Designing a minibinder against integration host factor subunit beta

A phenylalanine on one strand of integration host factor subunit beta, part of a bacterial DNA-bending protein, is the landmark of this binding site. Beside it lies a hydrophobic helical surface edged with charged residues.

Target sequence: MIRSELVSALVQENPGLTLREVETIVDSFFDIIVSRLAEGGRVELRGFGAFSTRARDGRTGRNPRTGDSVPVEAKRVPHFKPGKEMRDRLNV

Starting binder, 71 residues: DNFTPRQLRIIYEDLKKALARMVVEEAKKRGVNLSFEQAFKIVASLFEKLGIRPSDNMFENLIEAALYFMQ

Backbone model:
């Protein structure tokens, strides 16, 4: 699926929003994920928990959608720790 | 920090809620006003369209999708 198809589908599902508004929402969504989960060191989300990044060495891994072997370069991956409110809901 | 499938479902639903709250705030900065309900509907639809499921890898999968679409 390409970006324009994603935006068009959301416009169809949300008739009260213009194309430009949907584009802005989609940009906001992706920017949040990259800035908070991918790039940052330690990030806390109120009422949910905290993310940090872990270094992961390059290796041969698996595509989680297909199971195919893929090369995995060294990168940082998210590590999630639930906050107290969420831990109570998880019964841990 | 292993989670059961039930716990992953709870985390998954709360992640969508947390992202929806942040989308409301970020979109408002950019001139778009959303209710939480509408933001949650859109975030949930995005999760479905991106194939994000409750799993141990849900955060990594979400980041991969975001990086792909922001190229």
């Amino acid at each position: 699926m390409i970006r324009s198809e994603l935006v068009s589908a959301l416009v169809q599902e949300n008739p009260g929003l213009t194309l430009r508004e949907v584009e802005t929402i989609v940009d906001s969504f992706f920017d949040i994920i990259v800035s908070r989960l991918a790039e940052g060191g330690r990030v806390e989300l109120r009422g949910f928990g905290a993310f940090s990044t872990r270094a992961r060495d390059g290796r041969t891994g698996r595509n989680p959608r297909t199971g195919d072997s893929v090369p995995v370069e060294a990168k940082r991956v998210p590590h999630f720790k639930p906050g107290k409110e969420m831990r109570d809901r998880l019964n841990v | 920090d292993n989670f059961t499938p039930r716990q992953l479902r709870i985390i998954y639903e709360d992640l969508k809620k947390a992202l929806a709250r942040m989308v409301v705030e970020e979109a408002k900065k950019r001139g778009v006003n959303l209710s939480f309900e509408q933001a949650f509907k859109i975030v949930a639809s995005l999760f479905e369209k991106l194939g994000i499921r409750p799993s141990d890898n849900m955060f990594e999968n979400l980041i991969e999708a975001a990086l792909y679409f922001m190229q």

That phenylalanine, target F48, meets binder helices 1 and 3, while binder helix 2 rests on target L6, L10 and F29. None of these binders has been made or assayed, and all structures and binding effects are predictions. Each round applies a mutation to the current lead, initially the starting binder.

Round 1. Problem: What does D56G do in the binder loop before helix 3? Solution: It is predicted to be tolerated. Neither aspartate nor glycine keeps steady contact with the target, which probably explains the indifference. A salt bridge between binder E60 and target K75 disappears without apparent cost. The starting binder remains the current lead.

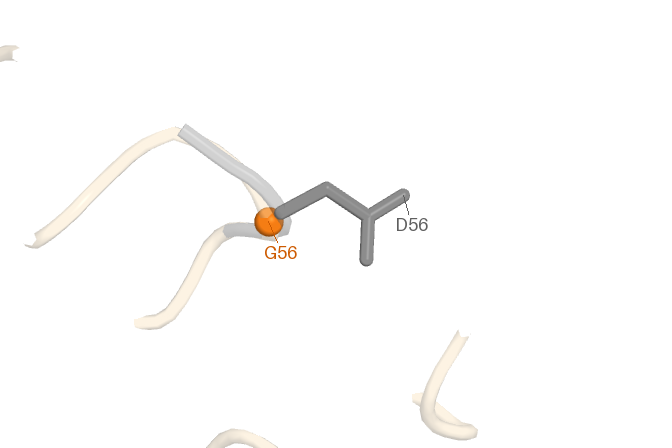
D56G, with the old side chain gray and the new one orange; target residues, blue in other close-ups, are too distant to appear. Each close-up shows one of several predicted models, with close polar atoms joined by dashes; the text goes by what most predictions agree on, which may be fewer bonds.

Round 2. Problem: Does Y68K, trading a ring for a charge on helix 3, matter? Solution: Predicted binding hardly changes, and the mutation is left behind. The tyrosine only grazes target M1, and the lysine finds no lasting partner, so this position seems peripheral.

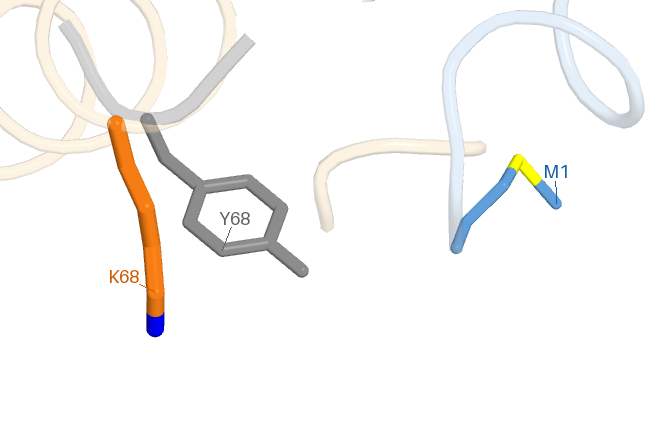
Y68K beside target M1.

Round 3. Problem: How does the binder respond when N57Q lengthens a loop side chain? Solution: The predicted effect is neutral. Neither amide engages the target steadily. Nearby, binder E60 exchanges its salt bridge with target K75 for packing against target V77, with no net benefit. Asparagine stays.

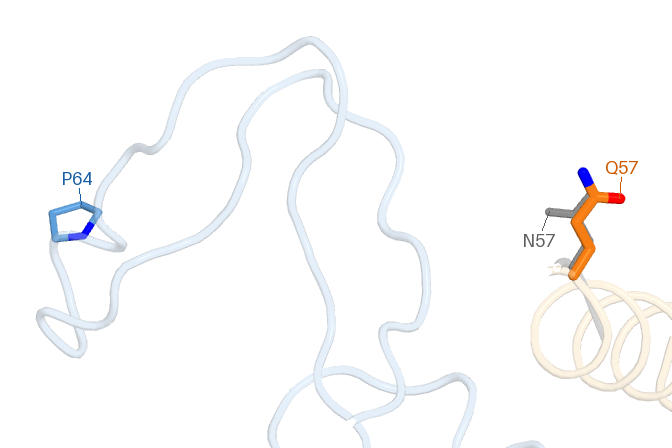
N57Q near target P64.

Round 4. Problem: What follows when M70K puts a positive charge near the end of helix 3? Solution: The mutation is predicted to be tolerated but is not carried forward. Methionine lies against target F30, D31 and V34. Lysine keeps the hydrophobic contacts and forms a salt bridge with D31, whose value may be offset by the cost of drawing charges out of water.

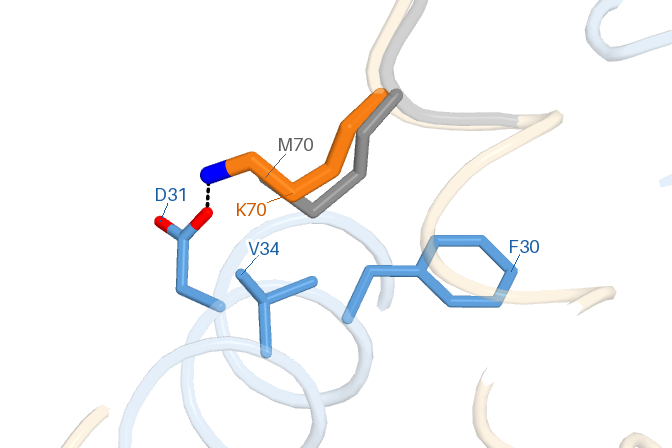
M70K with target F30, D31 and V34.

Round 5. Problem: L15G removes a side chain from helix 1; what is the result? Solution: It is predicted to boost binding, and this design becomes the current lead. Leucine rests against target F48, whereas glycine scarcely reaches it. Glycine also tends to weaken helices, so neither the contacts nor that general rule explains the gain.

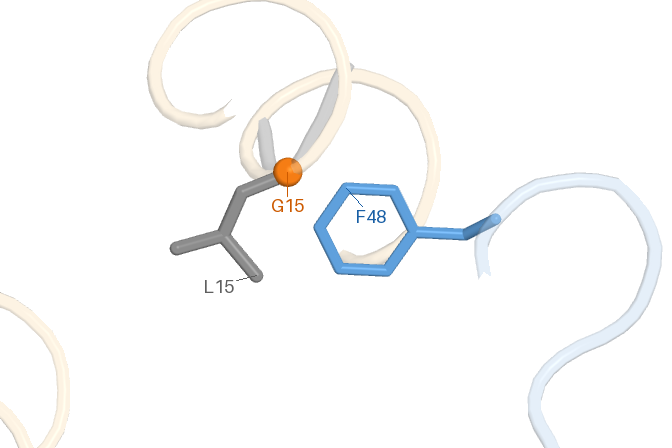
L15G next to target F48.

Round 6. Problem: How does L46R fare on helix 2? Solution: It is predicted to diminish binding sharply and is discarded. The binder's leucine sits among target L6, L10 and F29. Arginine retains L6 and F29 but loses L10, and binder K41 loses its hydrogen bond to the backbone of target E13. The likely cause is a charge placed on a hydrophobic patch with nothing to neutralize it.

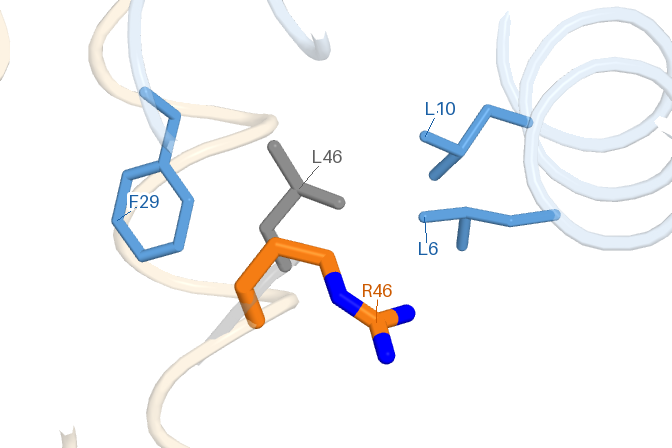
L46R among target L6, L10 and F29.

Round 7. Problem: What happens when I42V trims a carbon from a helix 2 side chain? Solution: Modelled binding holds level. Isoleucine contacts target L10, N14 and I25, and valine gives up N14. Keeping the hydrophobic partners appears sufficient, though the current lead retains isoleucine.

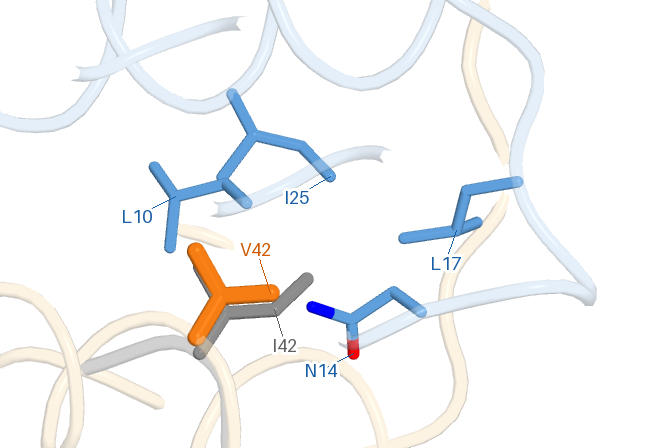
I42V with target L10, N14, L17 and I25.

Round 8. Problem: What is the effect of F3L, in the binder's opening loop? Solution: The mutation is predicted to be damaging, so phenylalanine stays. Its ring lies against target P82 and L90, while leucine makes no steady contact. Hydrophobicity alone seems insufficient here, and the reach and broad face of the ring probably matter.

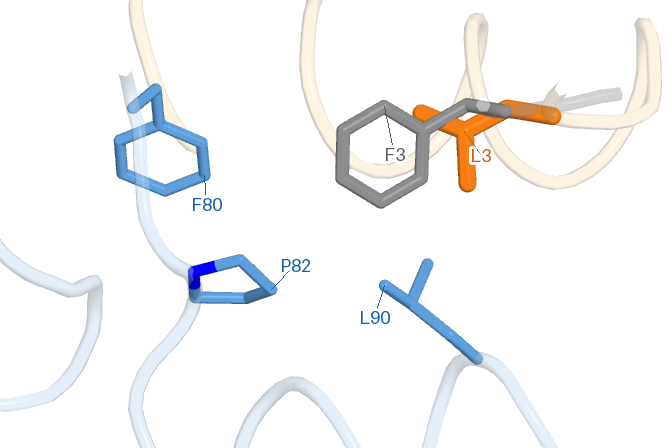
F3L near target F80, P82 and L90.

Round 9. Problem: How does helix 1 respond to the large ring introduced by G15Y? Solution: Tyrosine is predicted to be tolerated. Where glycine only brushes target F48, tyrosine packs against target L45, F48 and F51. Losses elsewhere, including the contact of binder A18 with target F48, may cancel the added packing. Glycine remains in the current lead.

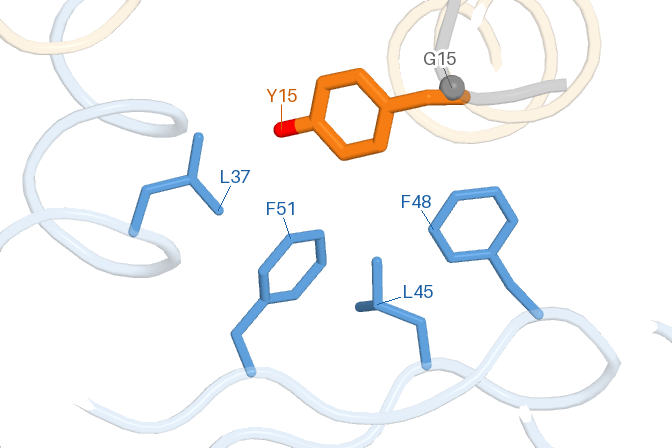
G15Y with target L37, L45, F48 and F51.

Round 10. Problem: What comes of R30W, at the end of helix 1? Solution: Binding is predicted to stay about the same, and arginine is retained. Both side chains touch target T24, but only arginine forms a salt bridge with target D31. That bridge therefore appears dispensable, at least with tryptophan in its place.

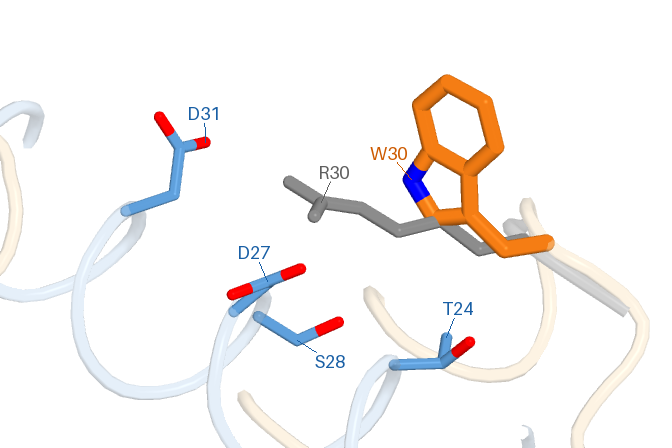
R30W alongside target T24, D27, S28 and D31.

Round 11. Problem: Does L34I, which moves a side-chain branch in the loop after helix 1, make a difference? Solution: No real difference is predicted. Both isomers lean on target I25, suggesting that this contact accepts either hydrophobic shape. The current lead is unchanged.

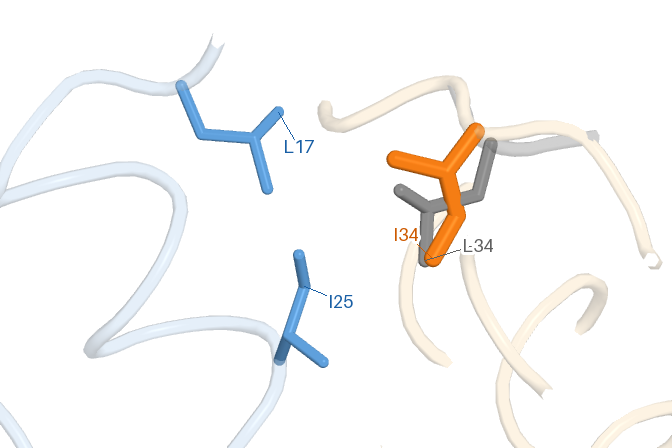
L34I beside target L17 and I25.

Round 12. Problem: What happens when F69M replaces a ring on helix 3 with a flexible chain? Solution: The swap is predicted to be tolerated, though it is not adopted. Methionine preserves the packing against target I2, R3, L6 and F30, while losing target M1 and a backbone hydrogen bond to R3. A long nonpolar chain apparently covers enough of this patch.

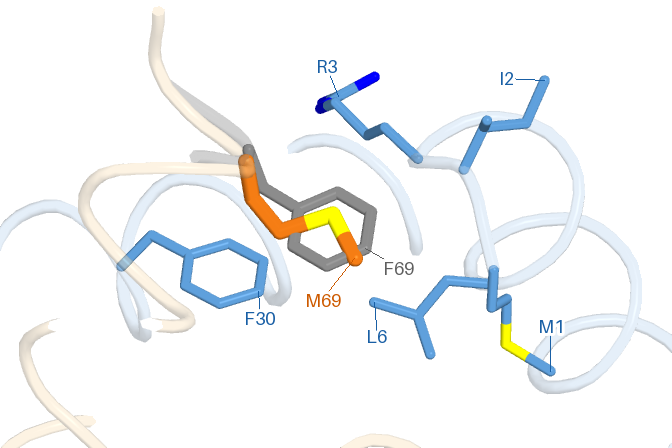
F69M with target M1, I2, R3, L6 and F30.

Round 13. Problem: How does the interface take A66F, also on helix 3? Solution: It is predicted to destabilize the complex, and alanine stays. Alanine fits against target F30 and I33, whereas phenylalanine contacts target F29 and F30. Binder L50 also loses its hold on F30. The ring probably needs more room than this spot offers, disturbing the surrounding packing.

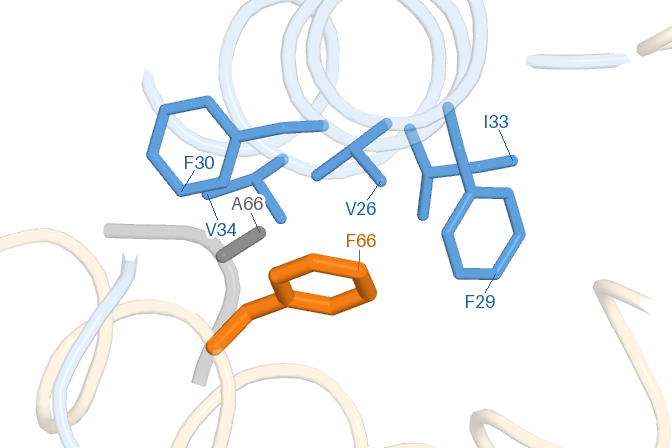
A66F among target V26, F29, F30, I33 and V34.

Round 14. Problem: D14E lengthens an acidic side chain on helix 1; what changes? Solution: The mutation is predicted to be advantageous and joins L15G in the current lead. Like aspartate, glutamate touches target F48 and M86 and forms a salt bridge with target R89, but here it also packs against R89. The extra methylene may let the charges meet more comfortably, and glutamate generally suits helices better.

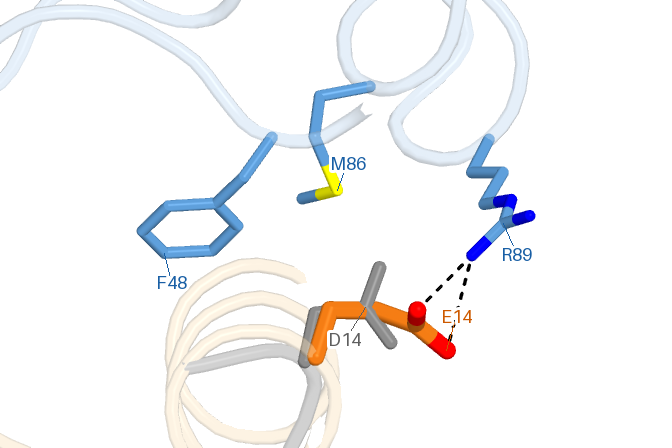
D14E with target F48, M86 and R89.

Round 15. Problem: What does K41R, exchanging basic residues on helix 2, do? Solution: It leaves predicted binding essentially unchanged, so lysine is kept. Lysine donates a hydrogen bond to the backbone of target E13, and arginine has no persistent target contact. That bond seems to contribute little.

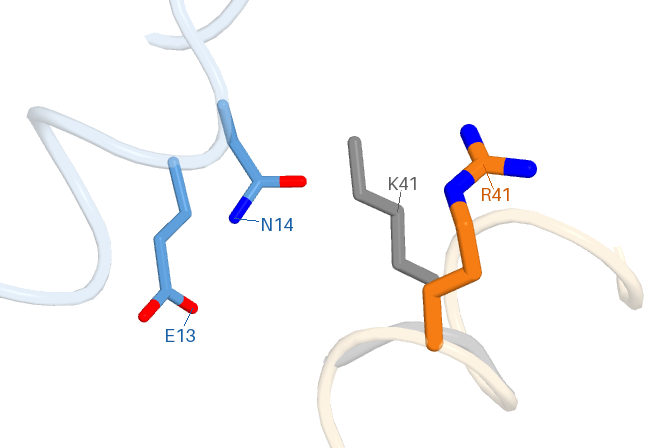
K41R near target E13 and N14.

Round 16. Problem: With binder E14 now present, how does G15L fare? Solution: Restoring leucine is predicted to diminish binding, and glycine stays. Leucine again turns a glancing contact with target F48 into real packing, yet the result agrees with round 5. Bulk alone cannot be the reason, since the larger tyrosine is tolerated, and the contacts leave the preference unexplained.

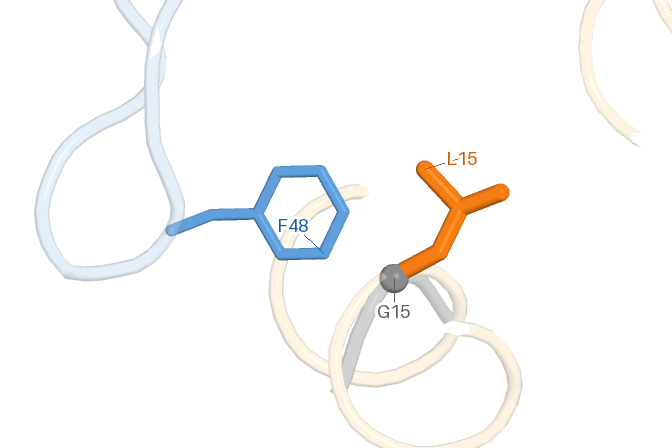
G15L next to target F48.

Round 17. Problem: What follows from L46K on helix 2? Solution: It is predicted to be severely damaging and is dropped. Leucine's contacts with target L6, L10 and F29 give way to a lysine contact with target F30, and the binder shifts on the target, rearranging contacts along helix 1. Together with round 6, this suggests that the hydrophobic patch accommodates a positive charge poorly.

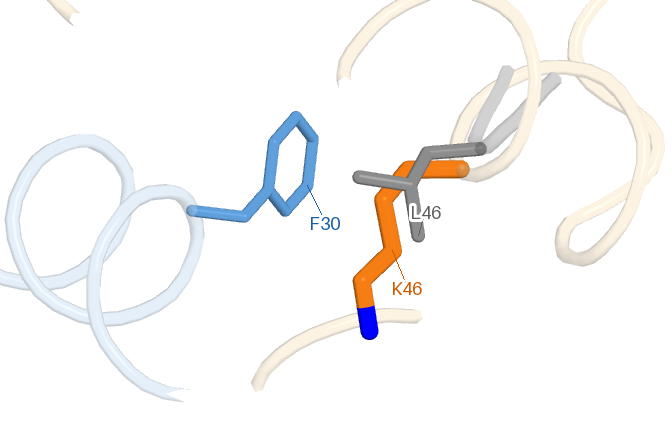
L46K with target F30, the old binder overlaid on the new pose.

Round 18. Problem: What happens when M22H puts a polar ring on helix 1? Solution: Histidine is predicted to stabilize the complex and enters the current lead. It keeps methionine's packing against target I32 and L45, adds target R46, and forms a hydrogen bond with target R36. Binder A18 and L19 also come to rest on target L45. A ring that both packs and hydrogen-bonds plausibly suits this border between nonpolar and charged surface.

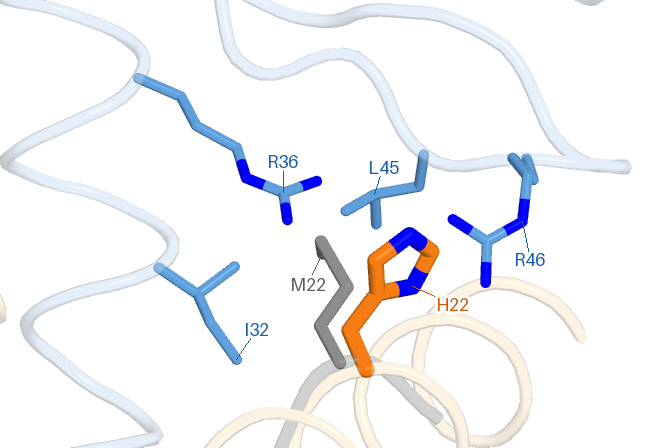
M22H with target I32, R36, L45 and R46.

The best design overall carries D14E+L15G+M22H and is predicted to bind far better than the starting binder, with a confidently modelled interface.

Final sequence: DNFTPRQLRIIYEEGKKALARHVVEEAKKRGVNLSFEQAFKIVASLFEKLGIRPSDNMFENLIEAALYFMQ

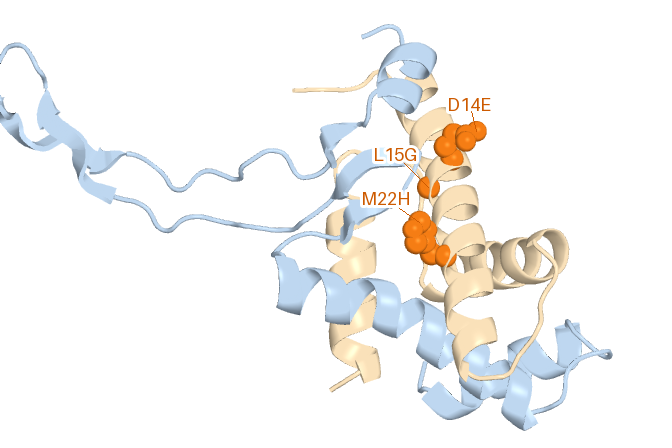
The final complex, with the target pale blue, the binder pale orange and the side chains changed by D14E+L15G+M22H as orange spheres.

What does this target want from a binder? The predictions favor nonpolar side chains fitted to its hydrophobic surface. The clearest case is binder L46, against target L6, L10 and F29. They also favor a phenylalanine at binder position 3, reaching target L90, and a small alanine at position 66, against target F30 and I33. Binder I11 and F59 cover target F48 and F80, although no round tests them.

Where hydrophobic surface meets the target's arginines, the predictions favor side chains that combine packing with a polar bond: binder E14 with target R89, and binder H22 with target R36. At binder position 15, glycine is favored over leucine, and tyrosine does about as well as glycine. Binder positions 34, 42 and 69 accept the nonpolar replacements tried, while the mutations at 30, 41, 56, 57, 68 and 70 have little predicted effect.

The binder choices that the predictions disfavor are leucine at position 3 or 15, a bulky ring at 66 and, above all, a positive charge at 46.